# Side-chain substitutions in a nanobody against elongation factor 1-beta

An exposed β-sheet poses a mixed chemical problem: nonpolar side chains lie among charged ones, and a binder must cover the former while leaving the latter solvated or paired. The site considered here, on elongation factor 1-beta from Methanococcales, is such a surface, with isoleucine, methionine, valine and leucine interspersed with lysine, arginine, glutamate and serine. The binder is a nanobody (VHH).

Target sequence: MATVIAKIKAMPTSPEINKETLKESLKELVEKFGAKCRGVIDEPLAFGLYSVFIMVEMEEQEGGMDPIEEAMNALDDVESAEVVELSLV

Starting nanobody: EVQLVESGGGVVQPGRSLRLSCAASGFTFSDYSMHWVRQAPGKGLEWIGNIFTGGFTYYNPSLKSLVTISRDDSTNTLYLQMNSLRAEDTAIYYCARNNFDRRTGRATLDSWGKGTLVTVSS

Computed backbone of the complex, before any changes:
Amino acid sequence: MATVIAKIKAMPTSPEINKETLKESLKELVEKFGAKCRGVIDEPLAFGLYSVFIMVEMEEQEGGMDPIEEAMNALDDVESAEVVELSLV
Amino acid sequence: EVQLVESGGGVVQPGRSLRLSCAASGFTFSDYSMHWVRQAPGKGLEWIGNIFTGGFTYYNPSLKSLVTISRDDSTNTLYLQMNSLRAEDTAIYYCARNNFDRRTGRATLDSWGKGTLVTVSS
């Protein structure tokens, strides 16, 4: 099994969602899947909107990153989440 | 056409430092994560590390203390800084582009440079 590192972009449902709370929710979700959070950052967009990028390390699995991505999309405060980069290590 | 050209290799004495460069063209460099890989004489490929867009880096644990990867998106250049070089660091050093295919969920190293030789010798 190879180790993968994925960069996942998450968008909050509203600029009023606290960015530090969202970052922690994403980290906790990642850890529930048995993966490691290797870093999390936010980037401003416009009009108070921001995006969050979380770096996720896990072993390559059947279904890839789909389950984690789906779980993130199911969070109440997440408008969207998608894997934007993936690297085998 | 995607092109990657490594430079900065040569003969260096043990204990010295060396910085390698990889000039990228033919694609939007800032959209791709990039890797360094090396191959010592008579050996297989050894992954050194990568750098994602946005600058997050991940290294081979055995090399972590000896190497630093950086990028300059304004000049389309990838760098590898190597410190305290030893004879066993003699190798051809390659840069490679990471390709993530969202349809299949797979990542590959889809473009490689021709490499630059580093020889660590007294």

All structures and effects on binding are computed, not measured, and reflect how a structure prediction model rates the interface. Residues are numbered sequentially along each chain, without an antibody numbering scheme. Each round makes one or two substitutions in the template, the best design so far, and is judged against it. The starting nanobody touches the target through all three complementarity-determining regions (CDRs) and framework Trp47.

## Round 1. Phe52→Lys and Phe100→Tyr

Phe52→Lys in CDR2 and Phe100→Tyr in CDR3 together give a variant that is inferior by the score. In the template, Phe52 lies against target Ile5, Lys7, Met55, Glu85 and Ser87, while Phe100 covers target Val83 through Leu86. The variant cannot be placed reliably. Trading a ring for a positive charge near target Lys7 is a plausible cost, but neither substitution is isolated.

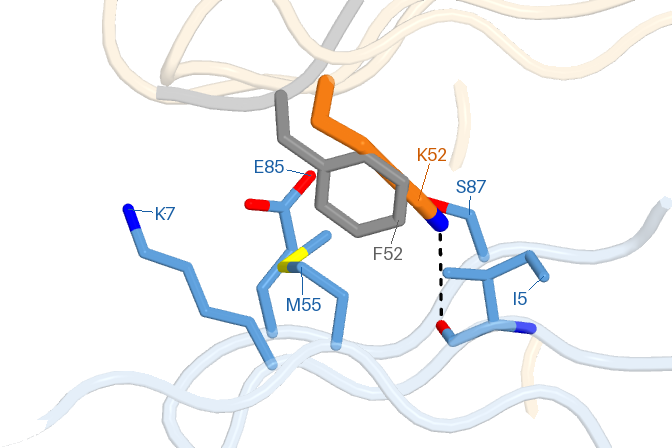
Phe52→Lys near target Ile5, Lys7, Met55, Glu85 and Ser87, with the old side chain gray, the new one orange and target residues blue. Only one of the repeated predictions is pictured each time, with dashes for its possible hydrogen bonds; some don't hold up in repeat predictions, and the text doesn't count them.

## Round 2. Tyr58→Ile and Phe100→Lys

Combining Tyr58→Ile in CDR2 with Phe100→Lys is predicted to destabilize the complex. Tyr58 ordinarily touches target Ile5, Arg38, Glu57 and Val89 and hydrogen-bonds to that glutamate. Isoleucine cannot supply this bond, and lysine lacks the flat face of Phe100. Either loss could matter, and no dependable binding geometry emerges to distinguish them.

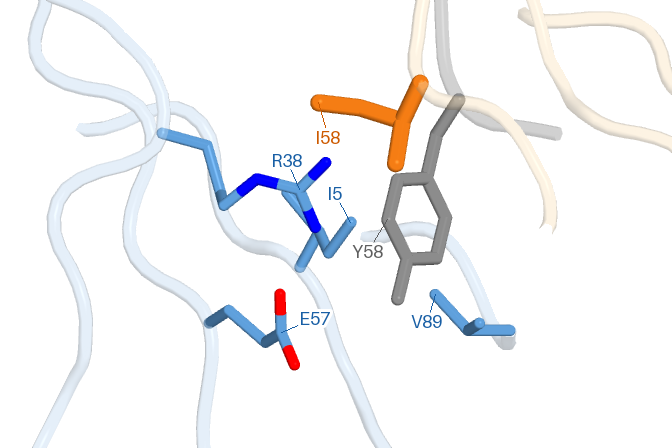
Tyr58→Ile beside target Ile5, Arg38, Glu57 and Val89.

## Round 3. Phe56→Pro and Arg106→Glu

With Phe56→Pro in CDR2 and Arg106→Glu in CDR3, the score is essentially unchanged, and the template is kept. Phe56 rests on target Arg38 and Met55, whereas proline only grazes the methionine. Arg106 brushes target Leu86, and glutamate finds no lasting partner. Unless the effects cancel, neither original side chain appears to contribute much.

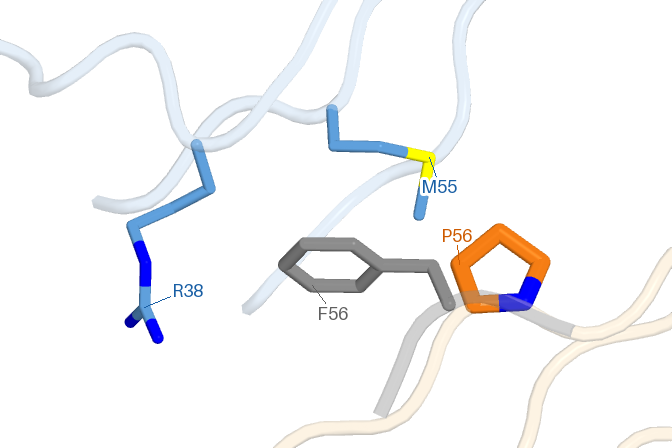
Phe56→Pro beside target Arg38 and Met55.

## Round 4. Asp31→Ser and Ser33→Ile

The CDR1 pair Asp31→Ser and Ser33→Ile is superior by the score, and both substitutions enter the template. The original residues each make only glancing contact with target Glu85. Ser31 has no persistent contact, but Ile33 packs against target Glu85 and Ser87. Elsewhere, binder Arg102 gains a hydrogen bond to the backbone of target Val84, and binder Thr53 loses its backbone hydrogen bond to target Glu85. The benefit could come from added packing, from removing a negative charge near a glutamate, or from both.

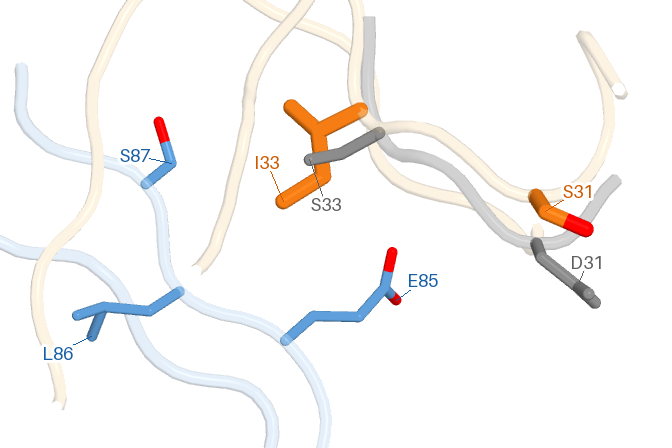
Ser33→Ile and Asp31→Ser with target Glu85, Leu86 and Ser87.

## Round 5. Arg106→Lys

Arg106→Lys is neutral by the score and is not adopted. In the current template, Arg106 forms a salt bridge with target Glu60. Lysine keeps the charge but merely skims target Leu86. The bridge seems to be worth little, as is common for ion pairs that compete with water.

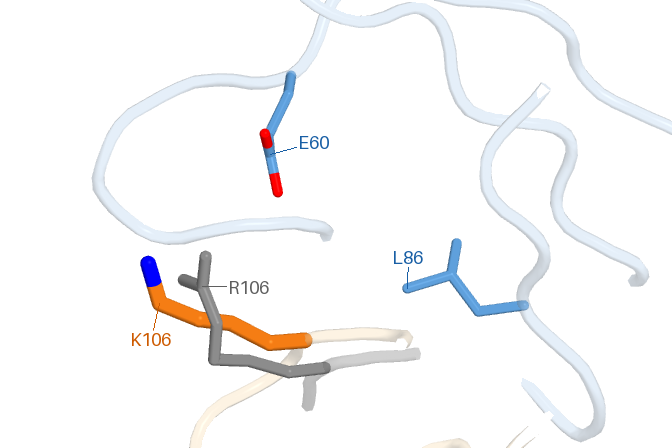
Arg106→Lys with target Glu60 and Leu86.

## Round 6. His35→Gly and Arg102→Met

His35→Gly in CDR1 and Arg102→Met in CDR3 are together predicted to destabilize the complex severely. His35 hydrogen-bonds to target Ser87, and Arg102 to the backbone of target Val83 and Val84. The variant has no well-defined placement. Neither replacement has a side-chain hydrogen-bond donor, which suggests that at least one of these polar anchors matters.

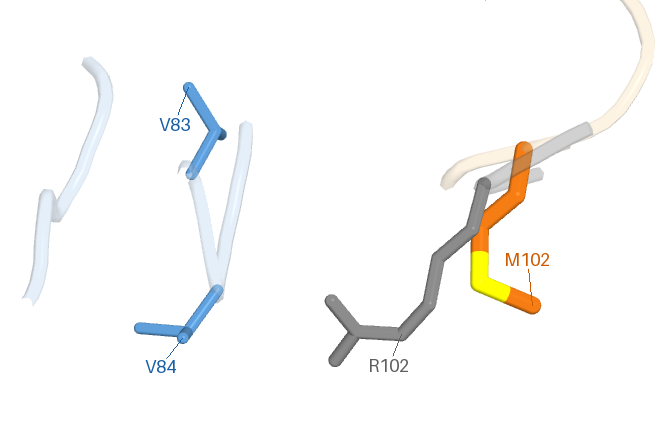
Arg102→Met, with the variant laid onto the template's pose, beside target Val83 and Val84.

## Round 7. Phe100→Ile and Arg106→Lys

The variant carrying Phe100→Ile and Arg106→Lys is far inferior by the score. It gives up the ring lying along target Val83 through Leu86 and the arginine paired with target Glu60, and its own contacts are uncertain. Because Arg106→Lys alone is neutral, Ile100 is the likelier cause. A shorter, β-branched side chain may fail to span this strand despite being hydrophobic.

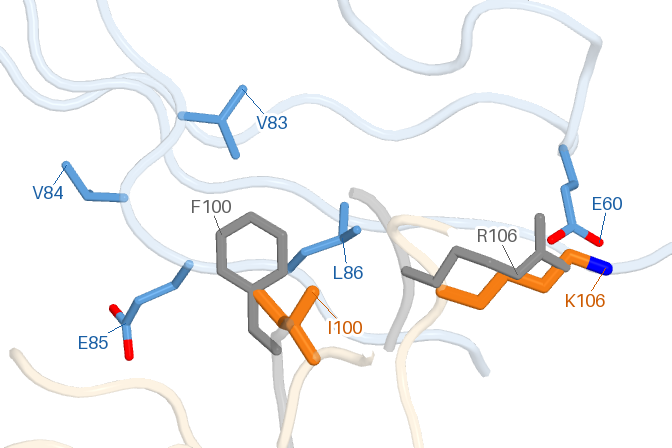
Phe100→Ile and Arg106→Lys with target Glu60 and Val83 through Leu86.

## Round 8. Phe52→Leu

On its own, Phe52→Leu is predicted to destabilize the complex. Leucine retains contact with target Glu85 but loses target Ile5, Lys7, Met55 and Ser87. Binder Thr53 regains its backbone bond to target Glu85, while binder Phe56 and Arg106 part from target Ile41 and Glu60, respectively. The phenyl ring apparently reaches across neighboring strands in a way that leucine cannot.

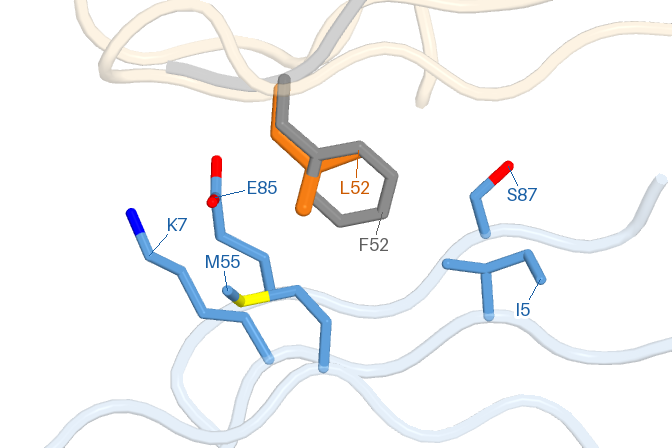
Phe52→Leu among target Ile5, Lys7, Met55, Glu85 and Ser87.

## Round 9. Asn98→Asp and Phe100→Tyr

Introducing Asn98→Asp and Phe100→Tyr into CDR3 leaves the design inferior by the score. Asn98 hydrogen-bonds to the backbone of target Leu86 and touches target Ser87, next to the stretch covered by Phe100. Aspartate replaces the amide's donor group with a charged oxygen, and tyrosine adds a hydroxyl to the ring. The binding mode is unresolved, and this pair alone cannot apportion the loss.

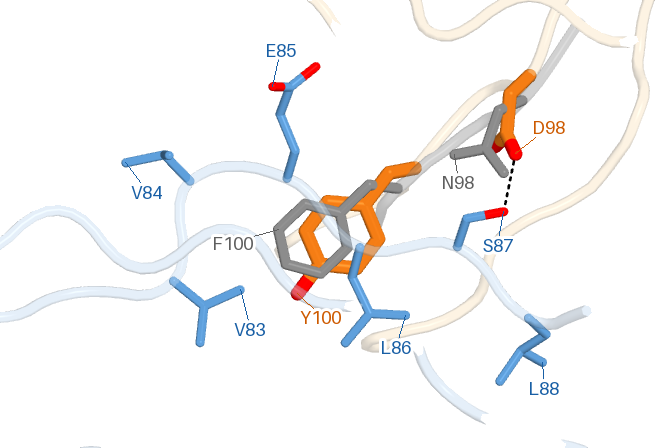
Phe100→Tyr and Asn98→Asp along target Val83 through Leu88.

## Round 10. Arg102→Phe and Ala107→Met

A large destabilization is predicted for Arg102→Phe with Ala107→Met, both in CDR3. Phenylalanine cannot reproduce the arginine's hydrogen bonds to the backbone of target Val83 and Val84. Methionine may be too bulky where Ala107 sits against target Leu86 and Ser87. Both explanations remain tentative, since the variant does not dock convincingly.

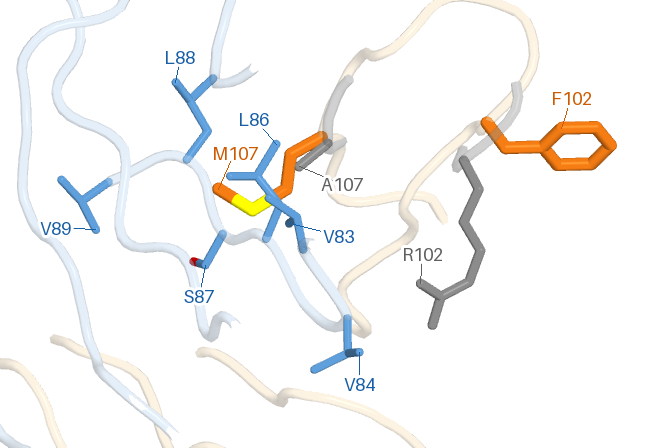
Ala107→Met and Arg102→Phe, with the variant laid onto the template's pose, near target Val83, Val84 and Leu86 through Val89.

## Round 11. His35→Arg and Phe100→Lys

By the score, His35→Arg with Phe100→Lys is inferior to the template. Long, flexible cations replace the histidine bonded to target Ser87 and the ring covering target Val83 through Leu86, and their contacts cannot be assigned with confidence. Although the site contains glutamates, added positive charge does not seem to compensate for the original fit.

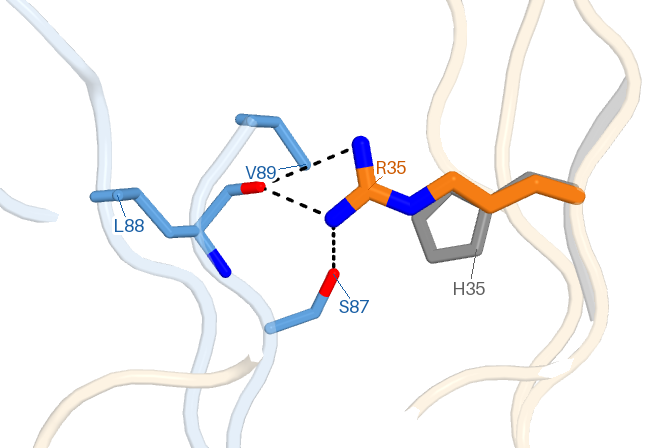
His35→Arg near target Ser87, Leu88 and Val89.

## Round 12. Asn98→Asp

Asn98→Asp alone is predicted to destabilize the complex greatly. No trustworthy arrangement is obtained, but the two side chains are so alike in shape that the cause is probably chemical. If Asn98 donates its hydrogen bond to the carbonyl of target Leu86, aspartate would set one acceptor against another. The contacts do not explain why the loss is milder alongside Tyr100 in round 9.

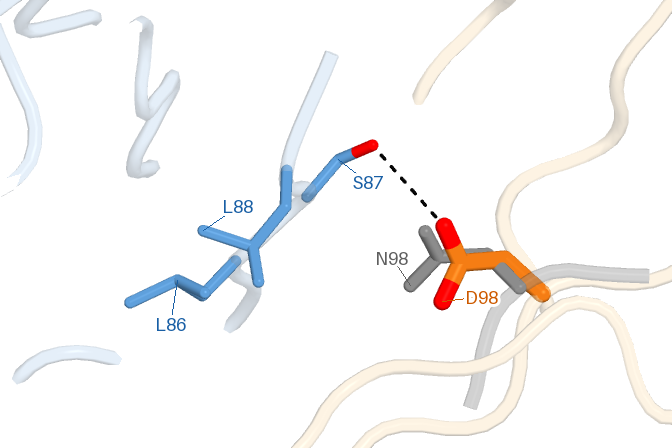
Asn98→Asp beside target Leu86, Ser87 and Leu88.

## Round 13. Arg106→His

Arg106→His scores on a par with the template, which keeps its arginine. The salt bridge to target Glu60 dwindles to a marginal contact with the same residue. Together with the lysine and glutamate variants, this suggests that binder position 106 is largely indifferent to charge.

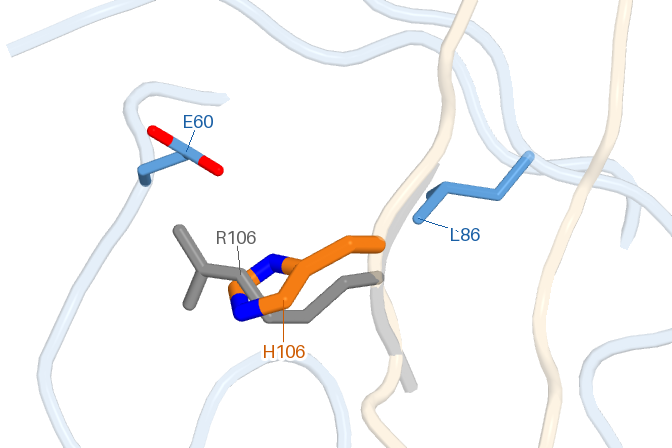
Arg106→His with target Glu60 and Leu86.

## Round 14. Asn50→Pro

Asn50→Pro in CDR2 is predicted to stabilize the complex substantially and is carried forward. The asparagine's hydrogen bond to target Ser87 gives way to proline packing against target Ser87 and Val89. Nearby, binder Phe56 moves from target Ile41 to Arg38. Binder Tyr58 leaves target Arg38 and Met55 to pack against and hydrogen-bond with target Glu57.

A compact nonpolar ring may suit the valine better than an amide does, particularly as binder His35 already provides a polar partner for the serine. Proline may also restrain the backbone in a way that seats the neighboring aromatic residues.

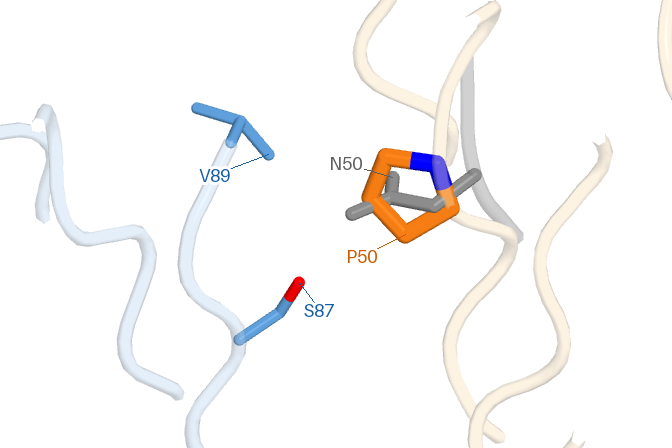
Asn50→Pro beside target Ser87 and Val89.

## Round 15. Thr53→Tyr

Thr53→Tyr in CDR2 makes the design far inferior by the score. Thr53 hydrogen-bonds to target Lys7 and Glu85, adds a backbone bond to the lysine and packs against the glutamate. The variant's position on the target is uncertain. Tyrosine also bears a hydroxyl, but probably holds it too far from the backbone to serve this charged pair.

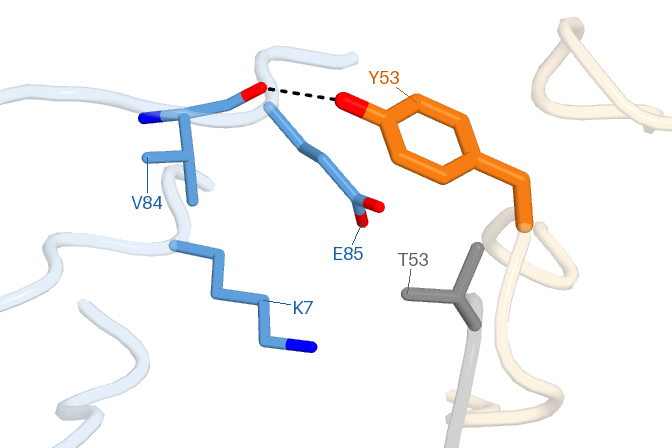
Thr53→Tyr near target Lys7, Val84 and Glu85.

## Round 16. Asn98→Asp and Phe100→Tyr

Applied to the template containing Pro50, Asn98→Asp and Phe100→Tyr are again predicted to destabilize the complex. This time the contacts can be read. Asp98 hydrogen-bonds to target Ser87 instead of the backbone of target Leu86, and binder Pro50 loses its packing against that serine. Tyr100 keeps target Val83, Glu85 and Leu86 but loses Val84. Given round 12, the missing backbone bond is a likely contributor, while the effect of tyrosine alone remains unknown.

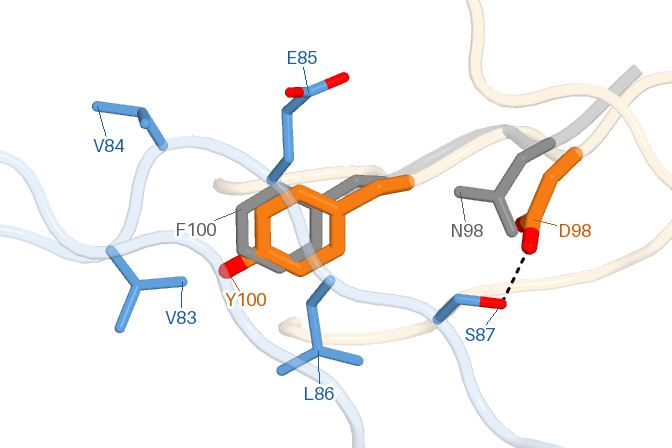
Phe100→Tyr and Asn98→Asp along target Val83 through Ser87.

## Round 17. Ser31→Gly and Tyr58→Pro

Pairing Ser31→Gly with Tyr58→Pro yields a greatly inferior score. Binder residue 31 has no sustained target contact in either form. Pro58 still touches target Ile5 but forfeits the tyrosine's packing with target Glu57 and Val89 and its hydrogen bond to the glutamate. Binder Thr53 loses a hydrogen bond to target Lys7, and target Ser87 loses contact with binder Pro50 while gaining binder Ala107. The contacts point toward position 58, although glycine might also loosen CDR1.

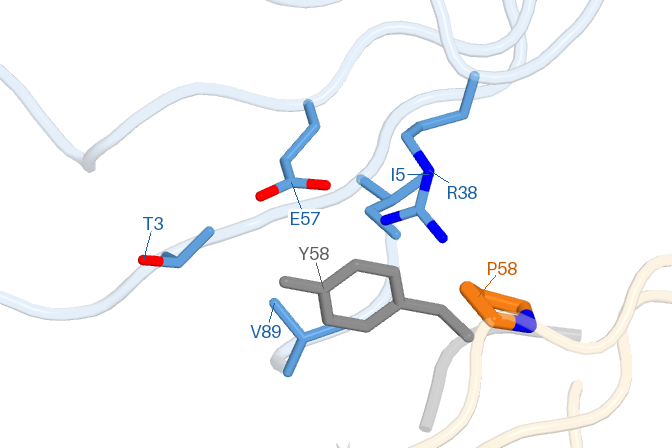
Tyr58→Pro with target Thr3, Ile5, Arg38, Glu57 and Val89.

## Round 18. Phe100→Val

Phe100→Val is predicted to be strongly destabilizing. Where phenylalanine covers target Val83 through Leu86, valine scarcely reaches the leucine. Binder Arg102 also loses its packing and backbone hydrogen bond with target Val84, and binder Ala107 shifts from target Leu86 to Ser87. The ring thus appears both to cover the strand and to keep its CDR3 neighbors in place.

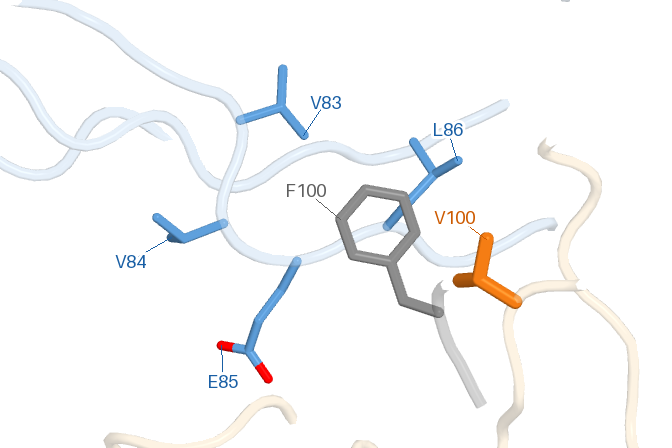
Phe100→Val along target Val83 through Leu86.

## The best design and what the predictions favor

The best design is that of round 14, carrying Asp31→Ser, Ser33→Ile and Asn50→Pro. It is far superior to the starting nanobody by the score, and its interface is predicted with moderate confidence.

Final nanobody: EVQLVESGGGVVQPGRSLRLSCAASGFTFSSYIMHWVRQAPGKGLEWIGPIFTGGFTYYNPSLKSLVTISRDDSTNTLYLQMNSLRAEDTAIYYCARNNFDRRTGRATLDSWGKGTLVTVSS

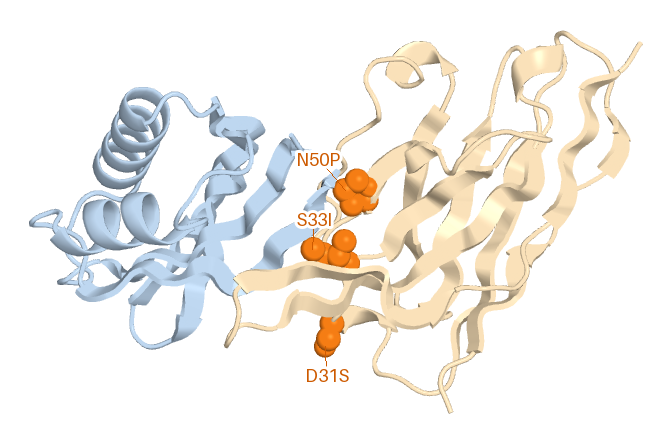
The whole final complex, with the target pale blue, the binder pale orange and the side chains that differ from the start as orange spheres.

The predictions favor broad aromatic faces laid over this sheet. Binder Phe52 spans the patch around target Ile5, Met55 and Glu85, and binder Phe100 follows target Val83 through Leu86. At each position, a single substitution to a smaller aliphatic residue is unfavorable. Binder Tyr58, which combines packing with a hydrogen bond to target Glu57, also appears important, though the evidence comes from paired substitutions.

Between the rings, the predictions favor short, neutral hydrogen-bonding side chains: binder Asn98 for the backbone of target Leu86, and binder Thr53 for target Lys7 and Glu85. Around target Ser87 and its neighbors they favor nonpolar packing from binder Pro50, and also Ile33 when accompanied by Ser31. Binder His35, Arg102 and the small Ala107 are best retained, although none is tested alone. Binder position 106 is permissive, and position 56 seems to be so in the starting design.

The binder changes to avoid, on these predictions, are shrinking the rings at 52, 58 and 100, replacing those at 52 or 100 with lysine, placing a carboxylate at 98, and putting a bulky aromatic residue at 53.